# Mutating a nanobody against a NUDIX domain protein

The target is a NUDIX domain-containing protein from Candidatus Saccharibacteria: MKPEIESSFIYNKQKILANWYTVTTKSRIPDLPWQQVYAIGNLNGQVPLITSLTCEKEFNLPGGRTEPGETIEQTIAREMIEECNMRVIEWQPLGYQHLTEPDGKQIFQFRVYAKLEKIGKFVNDPGGGVIKNTMVDLSQVNPLIKYGEIGERMVKLAKKYFTDERSCLEK

The starting nanobody, numbered sequentially along its chain, is: DVQLQASGGGSVQAGGSLRLSCVASQNILRFQKTGWYRQVPGSQRERVALIFNGQITYAGSVEGRFTISRDNAKNSIYLQMNNLKPEDSAVYYCRARMFRDYWGQGTQVTVSS

Computed backbone of the complex, before any changes:
């Protein structure tokens, strides 16, 4: 399968290849070693982003590493609770990123759309620094996470799952 | 390798308080997530309280009653549990995560009516 988007970036003075593959049907998700799962989440039309302490970027998508034996669904459900205090009501695949390091190491990161429901509030750590998750419009996701062309594709794919209250409601 | 040692459990009447402690064998600032989970036999572990990126979240059932805190100098994570209910009876596990999860051995909390 050829990547839909071929790109690269520099990390730790090394060129990392980053290829995007669109997968929007659950039955067509390939059997790859998914190391990480991240979400474009939807809480009443707003997208949660995670503030980063140590990254060059100020914001990231919520998500993280899979645990042994977890499915994509189980991983993102757990991560949304842990990072956003939100429950996943429904999810849909968007695709995956295939990273290749110069030494040939490969990393597979899956991306999903997740419809969310809030299950609690955030409480700041009184002894820690001020780090907040933020809620943004879908149009602000890629400008903030700075994923370039791959980020633009993820957002475009997710857009159909956000409510269009004018023309799509013919019930 | 990281070891987590949990303590402070015990039996208490409803309305009582307990404080759980978890000591890590390494600097807890290295971990992206640190917190407490609980498990009743036959059920999945559930998040009770979690520190992630300087933010704390609680399970709805314990909000306002439980407080997570940490002492970075002692590599320790605490859970202050107030106004305990019989439904809070469980084994409580501390957790620290970076590349993989590390779990304490568990400490039993039993709340009688």
């Amino acid at each position: 399968m050829k990547p839909e988007i071929e790109s690269s970036f520099i990390y730790n003075k090394q060129k990392i290849l980053a290829n995007w593959y669109t997968v929007t049907t659950k039955s067509r998700i390939p059997d790859l070693p998914w190391q990480q799962v991240y979400a474009i989440g939807n809480l009443n039309g707003q997208v949660p982003l995670i503030t980063s302490l140590t990254c060059e970027k100020e914001f990231n998508l919520p998500g993280g590493r899979t645990e042994p034996g977890e499915t994509i669904e189980q991983t993102i459900a757990r991560e949304m609770i842990e990072e956003c205090n939100m429950r996943v009501i429904e999810w849909q695949p968007l695709g995956y990123q295939h990273l290749t390091e110069p030494d040939g190491k490969q990393i597979f990161q899956f991306r999903v759309y997740a419809k969310l429901e809030k299950i609690g509030k955030f409480v700041n750590d009184p002894g820690g620094g001020v780090i907040k998750n933020t809620m943004v419009d879908l149009s602000q996701v890629n400008p903030l996470i700075k994923y370039g062309e791959i980020g633009e594709r993820m957002v475009k794919l997710a857009k159909k799952y956000f409510t269009d209250e004018r023309s799509c409601l013919e019930k | 390798d990281v070891q987590l040692q949990a303590s402070g459990g015990g039996s208490v009447q409803a309305g009582g308080s307990l404080r759980l402690s978890c000591v890590a064998s390494q600097n807890i600032l290295r971990f992206q997530k640190t917190g407490w989970y609980r498990q009743v036999p036959g059920s999945q572990r559930e998040r009770v309280a979690l520190i992630f990126n300087g933010q704390i979240t609680y399970a709805g059932s314990v909000e306002g009653r439980f407080t997570i805190s940490r002492d970075n100098a002692k590599n320790s994570i605490y859970l202050q549990m107030n106004n305990l209910k019989p439904e809070d009876s469980a084994v409580y596990y501390c957790r620290a995560r970076m590349f993989r999860d590390y779990w304490g051995q568990g400490t039993q909390v039993t709340v009688s009516s």

Every structure here is predicted, and every verdict on binding is computed from those structures rather than measured.

## Design 1

The nanobody's K33, in CDR1, forms salt bridges with the target's E79, E82 and E83, while its N53, in CDR2, hydrogen-bonds to the backbone of target T51 and rests on I131. What follows from K33N and N53Y?

Computed binding goes down sharply, and no reliable pose emerges. Removing a positive charge from a cluster of glutamates is a plausible cause, though the bulky tyrosine may contribute. The starting design remains the template.

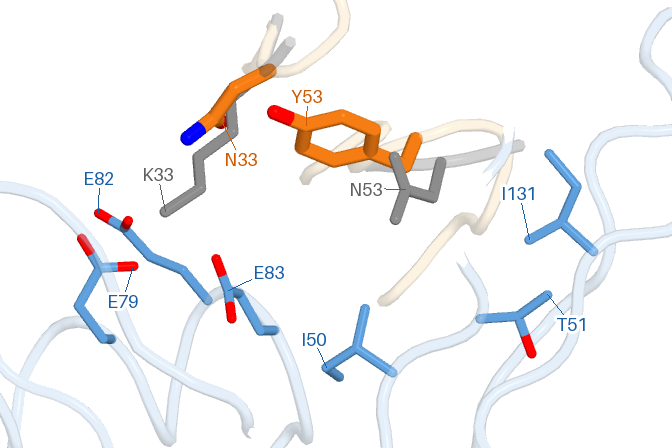
K33N and N53Y, overlaid on the template's pose near target E79, E82, E83 and I131, with old side chains gray, new ones orange and target residues blue. Throughout, dashed lines are the polar contacts of just the one model drawn; the text follows the consensus of the predictions, so the two can differ.

## Design 2

Next to N53, the nanobody's F52 lies against the target's I50 and E83. How does it fare with F52N and N53R?

It ranks far worse, and the model cannot place it with confidence. Giving up the aromatic ring may matter, but there are no dependable contacts to confirm that.

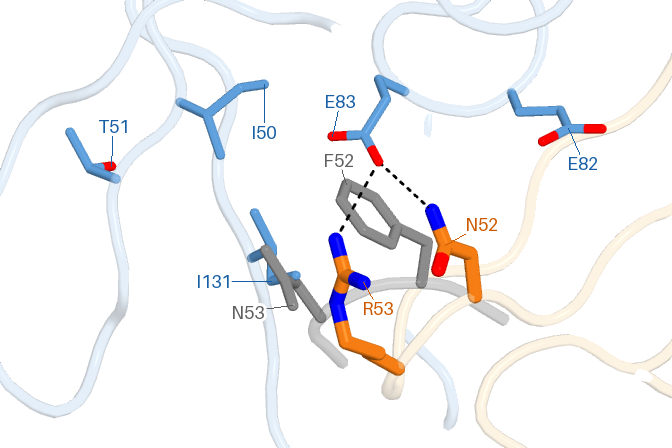
F52N and N53R beside target I50, T51, E83 and I131.

## Design 3

Further along CDR2, Q55 touches the target's F122 and I131, I56 pairs backbone to backbone with target V123, and T57 rests on target N85 and F122. What happens with N53S, Q55W, I56Y and T57S together?

The predicted effect is strongly negative, and the pose is uncertain. Two large aromatic groups might crowd this closely paired stretch, although no single mutation can be blamed.

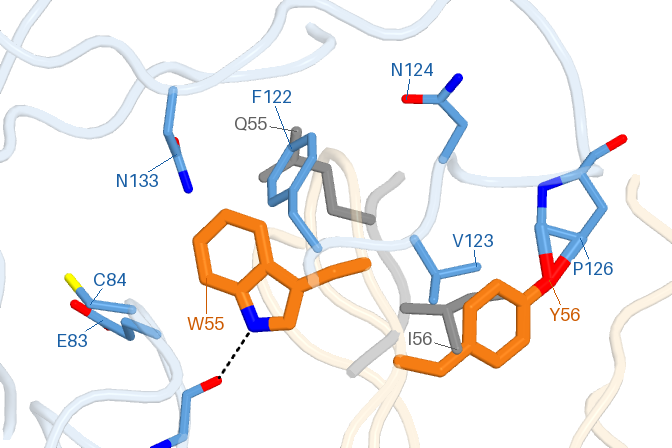
Q55W and I56Y near target F122, V123, N124 and N133.

## Design 4

The nanobody's I56 also packs against the target's V123 and D125, and its N53 reaches the target backbone at T51. What do N53V and I56V do?

This design is predicted to bind much more weakly, with no convincing placement. Valine cannot make asparagine's side-chain hydrogen bond and offers less surface than isoleucine, and either loss could count.

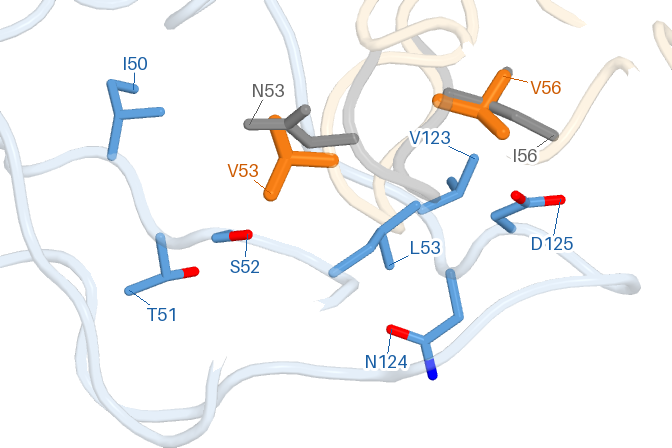
N53V and I56V among target T51, V123, N124 and D125.

## Design 5

The nanobody's T57 sits on target N85 and F122, and its F99, in CDR3, uses its backbone to hydrogen-bond to target R65. Where do T57S and F99D lead?

The modelled interface improves, and this becomes the template. S57 and D99 keep the old contacts. Elsewhere, the nanobody's R47 gains a hydrogen bond to the backbone of target I81, and its Q55 gains one to target N124. Aspartate may suit the positive R65 nearby, but no salt bridge appears, and the credit cannot be divided.

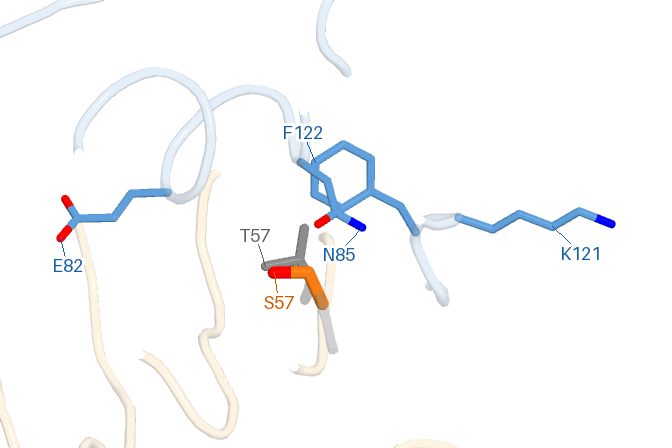
T57S beside target N85 and F122.

## Design 6

The nanobody's F52 still lies on target I50 and E83, while its Y58 only grazes target N85. What if both become arginine, through F52R and Y58R?

Computed binding falls steeply, and the docking is unreliable. Positive charge seems a natural partner for target E83, but a long, flexible arginine may not fit where these rings sat.

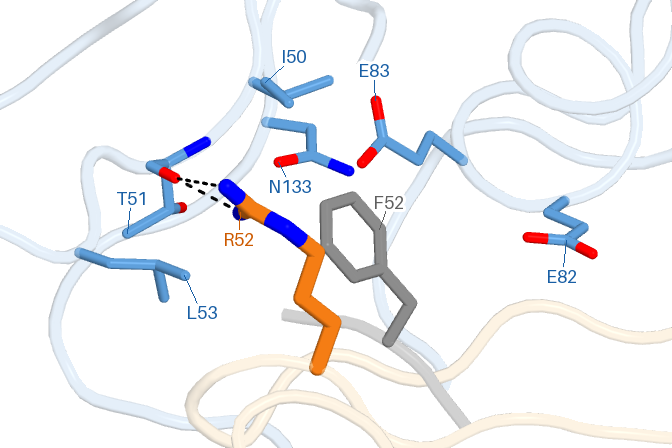
F52R near target I50, E82 and E83.

## Design 7

In this template, the nanobody's N53 touches target L53 as well as T51 and I131, and its F52 is unchanged. How do F52N and N53R behave alongside S57 and D99?

Once again the pair ranks far worse and yields no trustworthy pose. The new background is not enough to accommodate it.

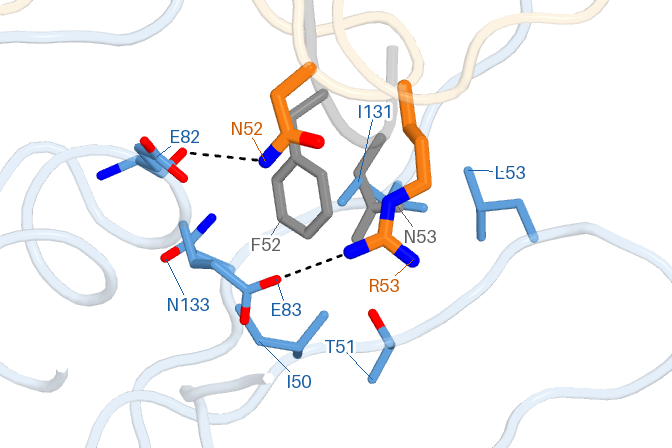
F52N and N53R near target I50, L53, E83 and I131.

## Design 8

The nanobody's Q55 now rests on target F122 and hydrogen-bonds to N124, while its D101, in CDR3, sits near the like-charged target E67. What comes of F52N and N53R combined with Q55L and D101S?

This design is predicted to bind more tightly, and all four mutations enter the template. N52 hydrogen-bonds to the backbone of target E82. R53 forms a salt bridge with target E83, pairs its backbone with V130 and packs on V130 and I131. L55 settles against the target's F122, I131 and K132, a largely hydrophobic patch, and S101 hydrogen-bonds to target E67.

Only L55 and S101 separate this from design 7, so one or both make the difference. Better packing and relief of charge repulsion are the likely reasons.

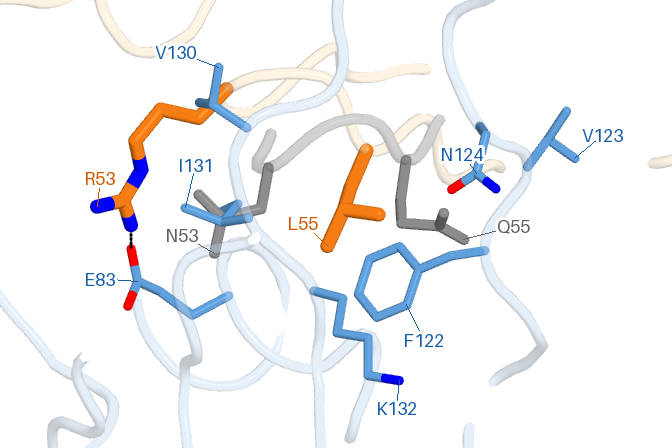
Q55L and N53R against target E83, F122, V130, I131 and K132.

## Design 9

The nanobody's Y58 brushes the target's N85, I119 and V123, and its R100, in CDR3, just reaches target E67. What is the effect of Y58F and R100E?

The predicted effect is positive, and both are carried forward. F58 still skims target N85 and I119, while E100 has no lasting partner on the target. These faint contacts do not explain the gain.

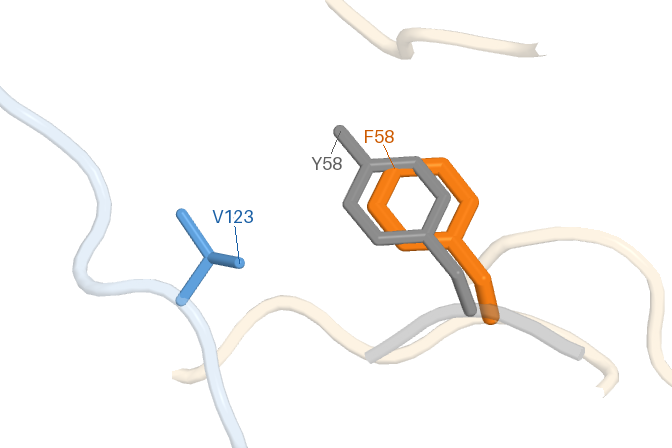
Y58F near target V123.

## Design 10

Neither Q32 in CDR1 nor M98 in CDR3 stays in touch with the target. What should we expect from Q32Y and M98G?

The modelled interface deteriorates badly. The new residues make no steady contact either, so the cause is probably indirect. Glycine may loosen CDR3, or tyrosine may disturb the loop that presents the nanobody's K33.

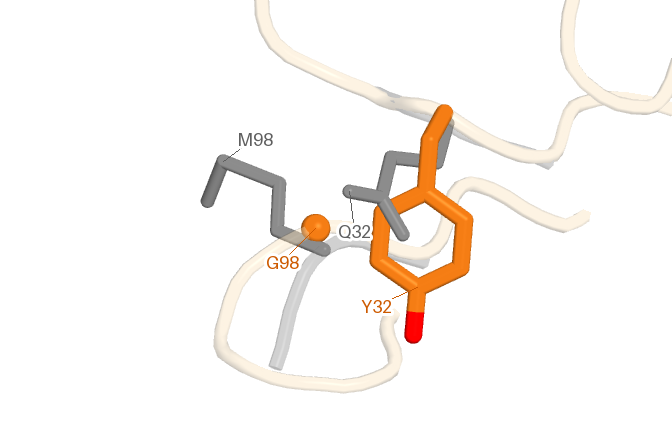
Q32Y and M98G, with no target residue close enough to draw.

## Design 11

The nanobody's L55 and S57 both lie on target F122, and its S101 hydrogen-bonds to target E67. Its R97, in CDR3, now forms salt bridges with target E67, E79 and E82. How do L55R, S57N, R97A and S101T play out?

Computed binding goes down a long way. R55 keeps its packing and adds hydrogen bonds to target N133 and the I131 backbone, while N57 and T101 retain the old contacts. A97, however, loses hold of the target. The nanobody's N52 also loses a hydrogen bond to target E83, and its R53 lets go of target V130. The missing salt bridges are a likely cost, though R97A is not tested alone.

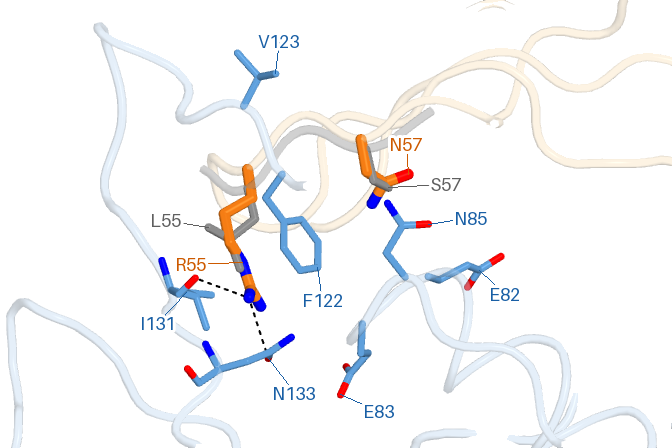
L55R and S57N near target N85, F122, I131 and N133.

## Design 12

In CDR2, L50 packs against target E82, I51 grazes target D125, and G54 and I56 pair with the target backbone at D125 and V123. What about L50F, I51Y, G54T and I56L?

The design ranks much worse and has no dependable pose. Glycine allows backbone angles that threonine resists, so the pairing may be disrupted, and the added rings could also crowd the loop.

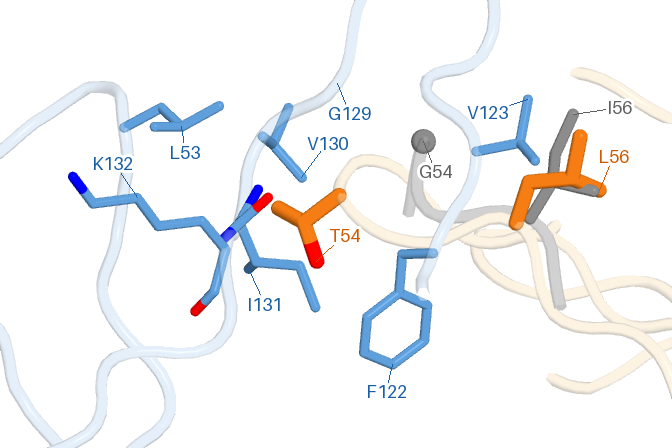
G54T and I56L, overlaid on the template's pose near target F122, V123, V130 and I131.

## Design 13

The nanobody's L55 covers target F122 and I131, and its small S57 meets target N85 and F122. What do L55I and S57Y bring?

Far weaker binding is predicted, and the placement is uncertain. Serine, threonine and asparagine have all been modelled in contact at position 57, so tyrosine may be too large. Isoleucine's different branching could matter too.

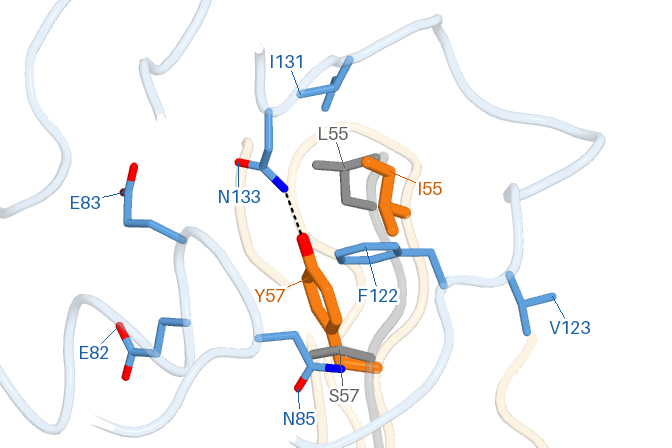
L55I and S57Y beside target N85, F122 and I131.

## Design 14

The nanobody's L50 lies on target E82, and its R53 links target E83 with V130 and I131. How does the interface respond to L50V and R53G?

The predicted effect is heavily negative, with no settled pose. Glycine can supply neither arginine's salt bridge nor its packing, and valine may fall short of target E82.

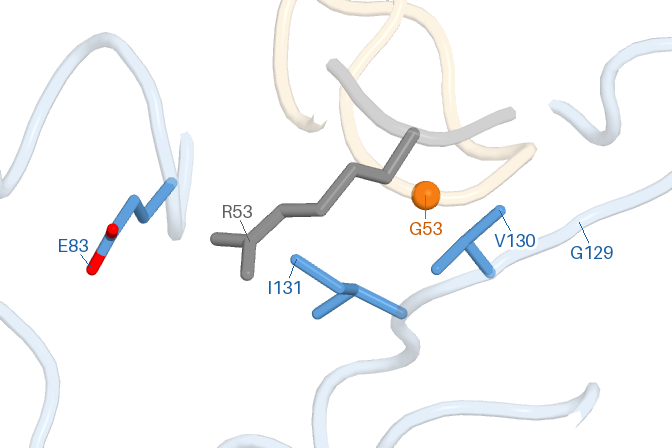
R53G near target E83, V130 and I131.

## Design 15

The nanobody's N52 hydrogen-bonds to the target's E82 backbone and to E83, which also pairs with R53. What happens with N52H and R53W?

Computed binding drops sharply, and the model finds no convincing arrangement. Tryptophan offers surface but no charge, and histidine may not reproduce asparagine's hydrogen-bond geometry.

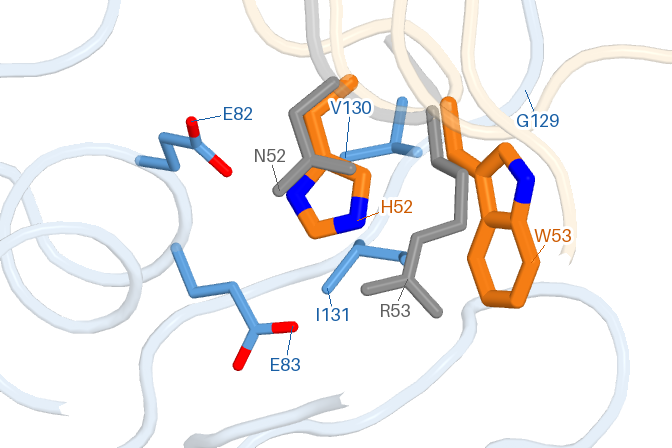
N52H and R53W near target E82, E83, V130 and I131.

## Design 16

R95, in CDR3, forms salt bridges with target E67 and E82, as the nanobody's R53 does with target E83. Where do R53I and R95E leave the design?

It ranks far below the template, without a reliable pose. Both positive charges are gone, and the new glutamate would probably repel R95's former partners.

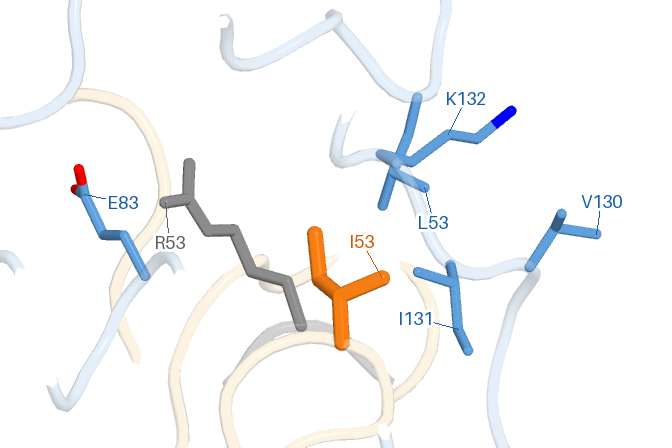
R53I near target E83, V130 and I131.

## Design 17

The nanobody's I51 grazes target D125, its S57 rests on target N85 and F122, and its R53 and R97 engage the target's glutamates. What results from I51L, R53Y, S57D and R97I?

The modelled interface deteriorates severely, and the pose is in doubt. Removing two arginines while adding an aspartate plausibly suits this acidic surface poorly, though the individual effects are unknown.

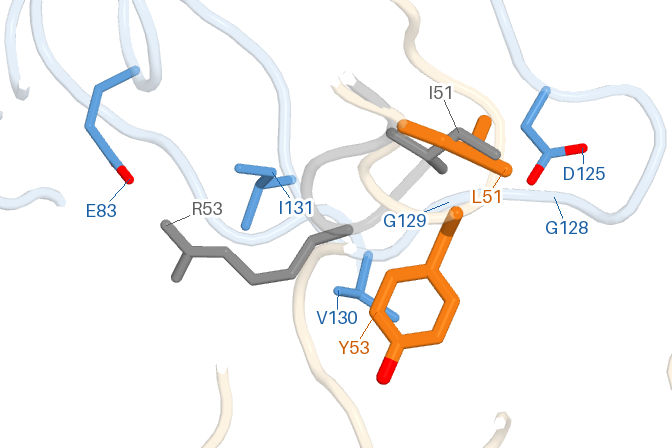
I51L and R53Y, overlaid on the template's pose near target E83, D125, V130 and I131.

## What the target wants

Design 9 is the best overall, carrying F52N, N53R, Q55L, T57S, Y58F, F99D, R100E and D101S. It ranks far better than the start, and its predicted interface is moderately confident.

Its sequence is: DVQLQASGGGSVQAGGSLRLSCVASQNILRFQKTGWYRQVPGSQRERVALINRGLISFAGSVEGRFTISRDNAKNSIYLQMNNLKPEDSAVYYCRARMDESYWGQGTQVTVSS

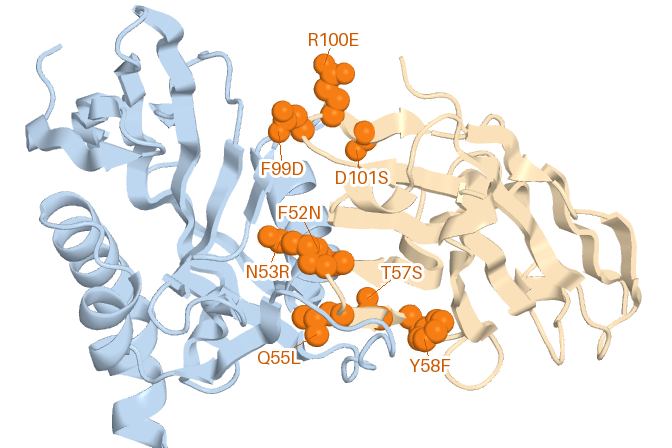
The final complex, with the target pale blue, the nanobody pale orange and side chains that differ from the start as orange spheres.

The predictions favor positive side chains facing the target's helical E79, E82 and E83 and its loop residue E67. The nanobody's K33, R53, R95 and R97 supply them, supported by hydrogen bonds from its N52 and the small, neutral S101. The framework contributes too, with Y37 reaching target E82, R47 reaching target I81 and N85, and R70 pairing with target D125.

They also favor a CDR2 that matches the target's backbone, with R53, G54 and I56 pairing with target V130, D125 and V123. Nanobody L50 packs on target E82, L55 covers the hydrophobic target F122 and I131, and a small residue suits position 57. Context matters, since N52 and R53 rank better only in the company of L55 and S101.

The predictions argue against removing or reversing the charges that face the glutamates, crowding CDR2 with large aromatic groups, and assuming that residues without target contacts are free to change. Because every design combines mutations, these preferences are firmer for the combinations than for any single position.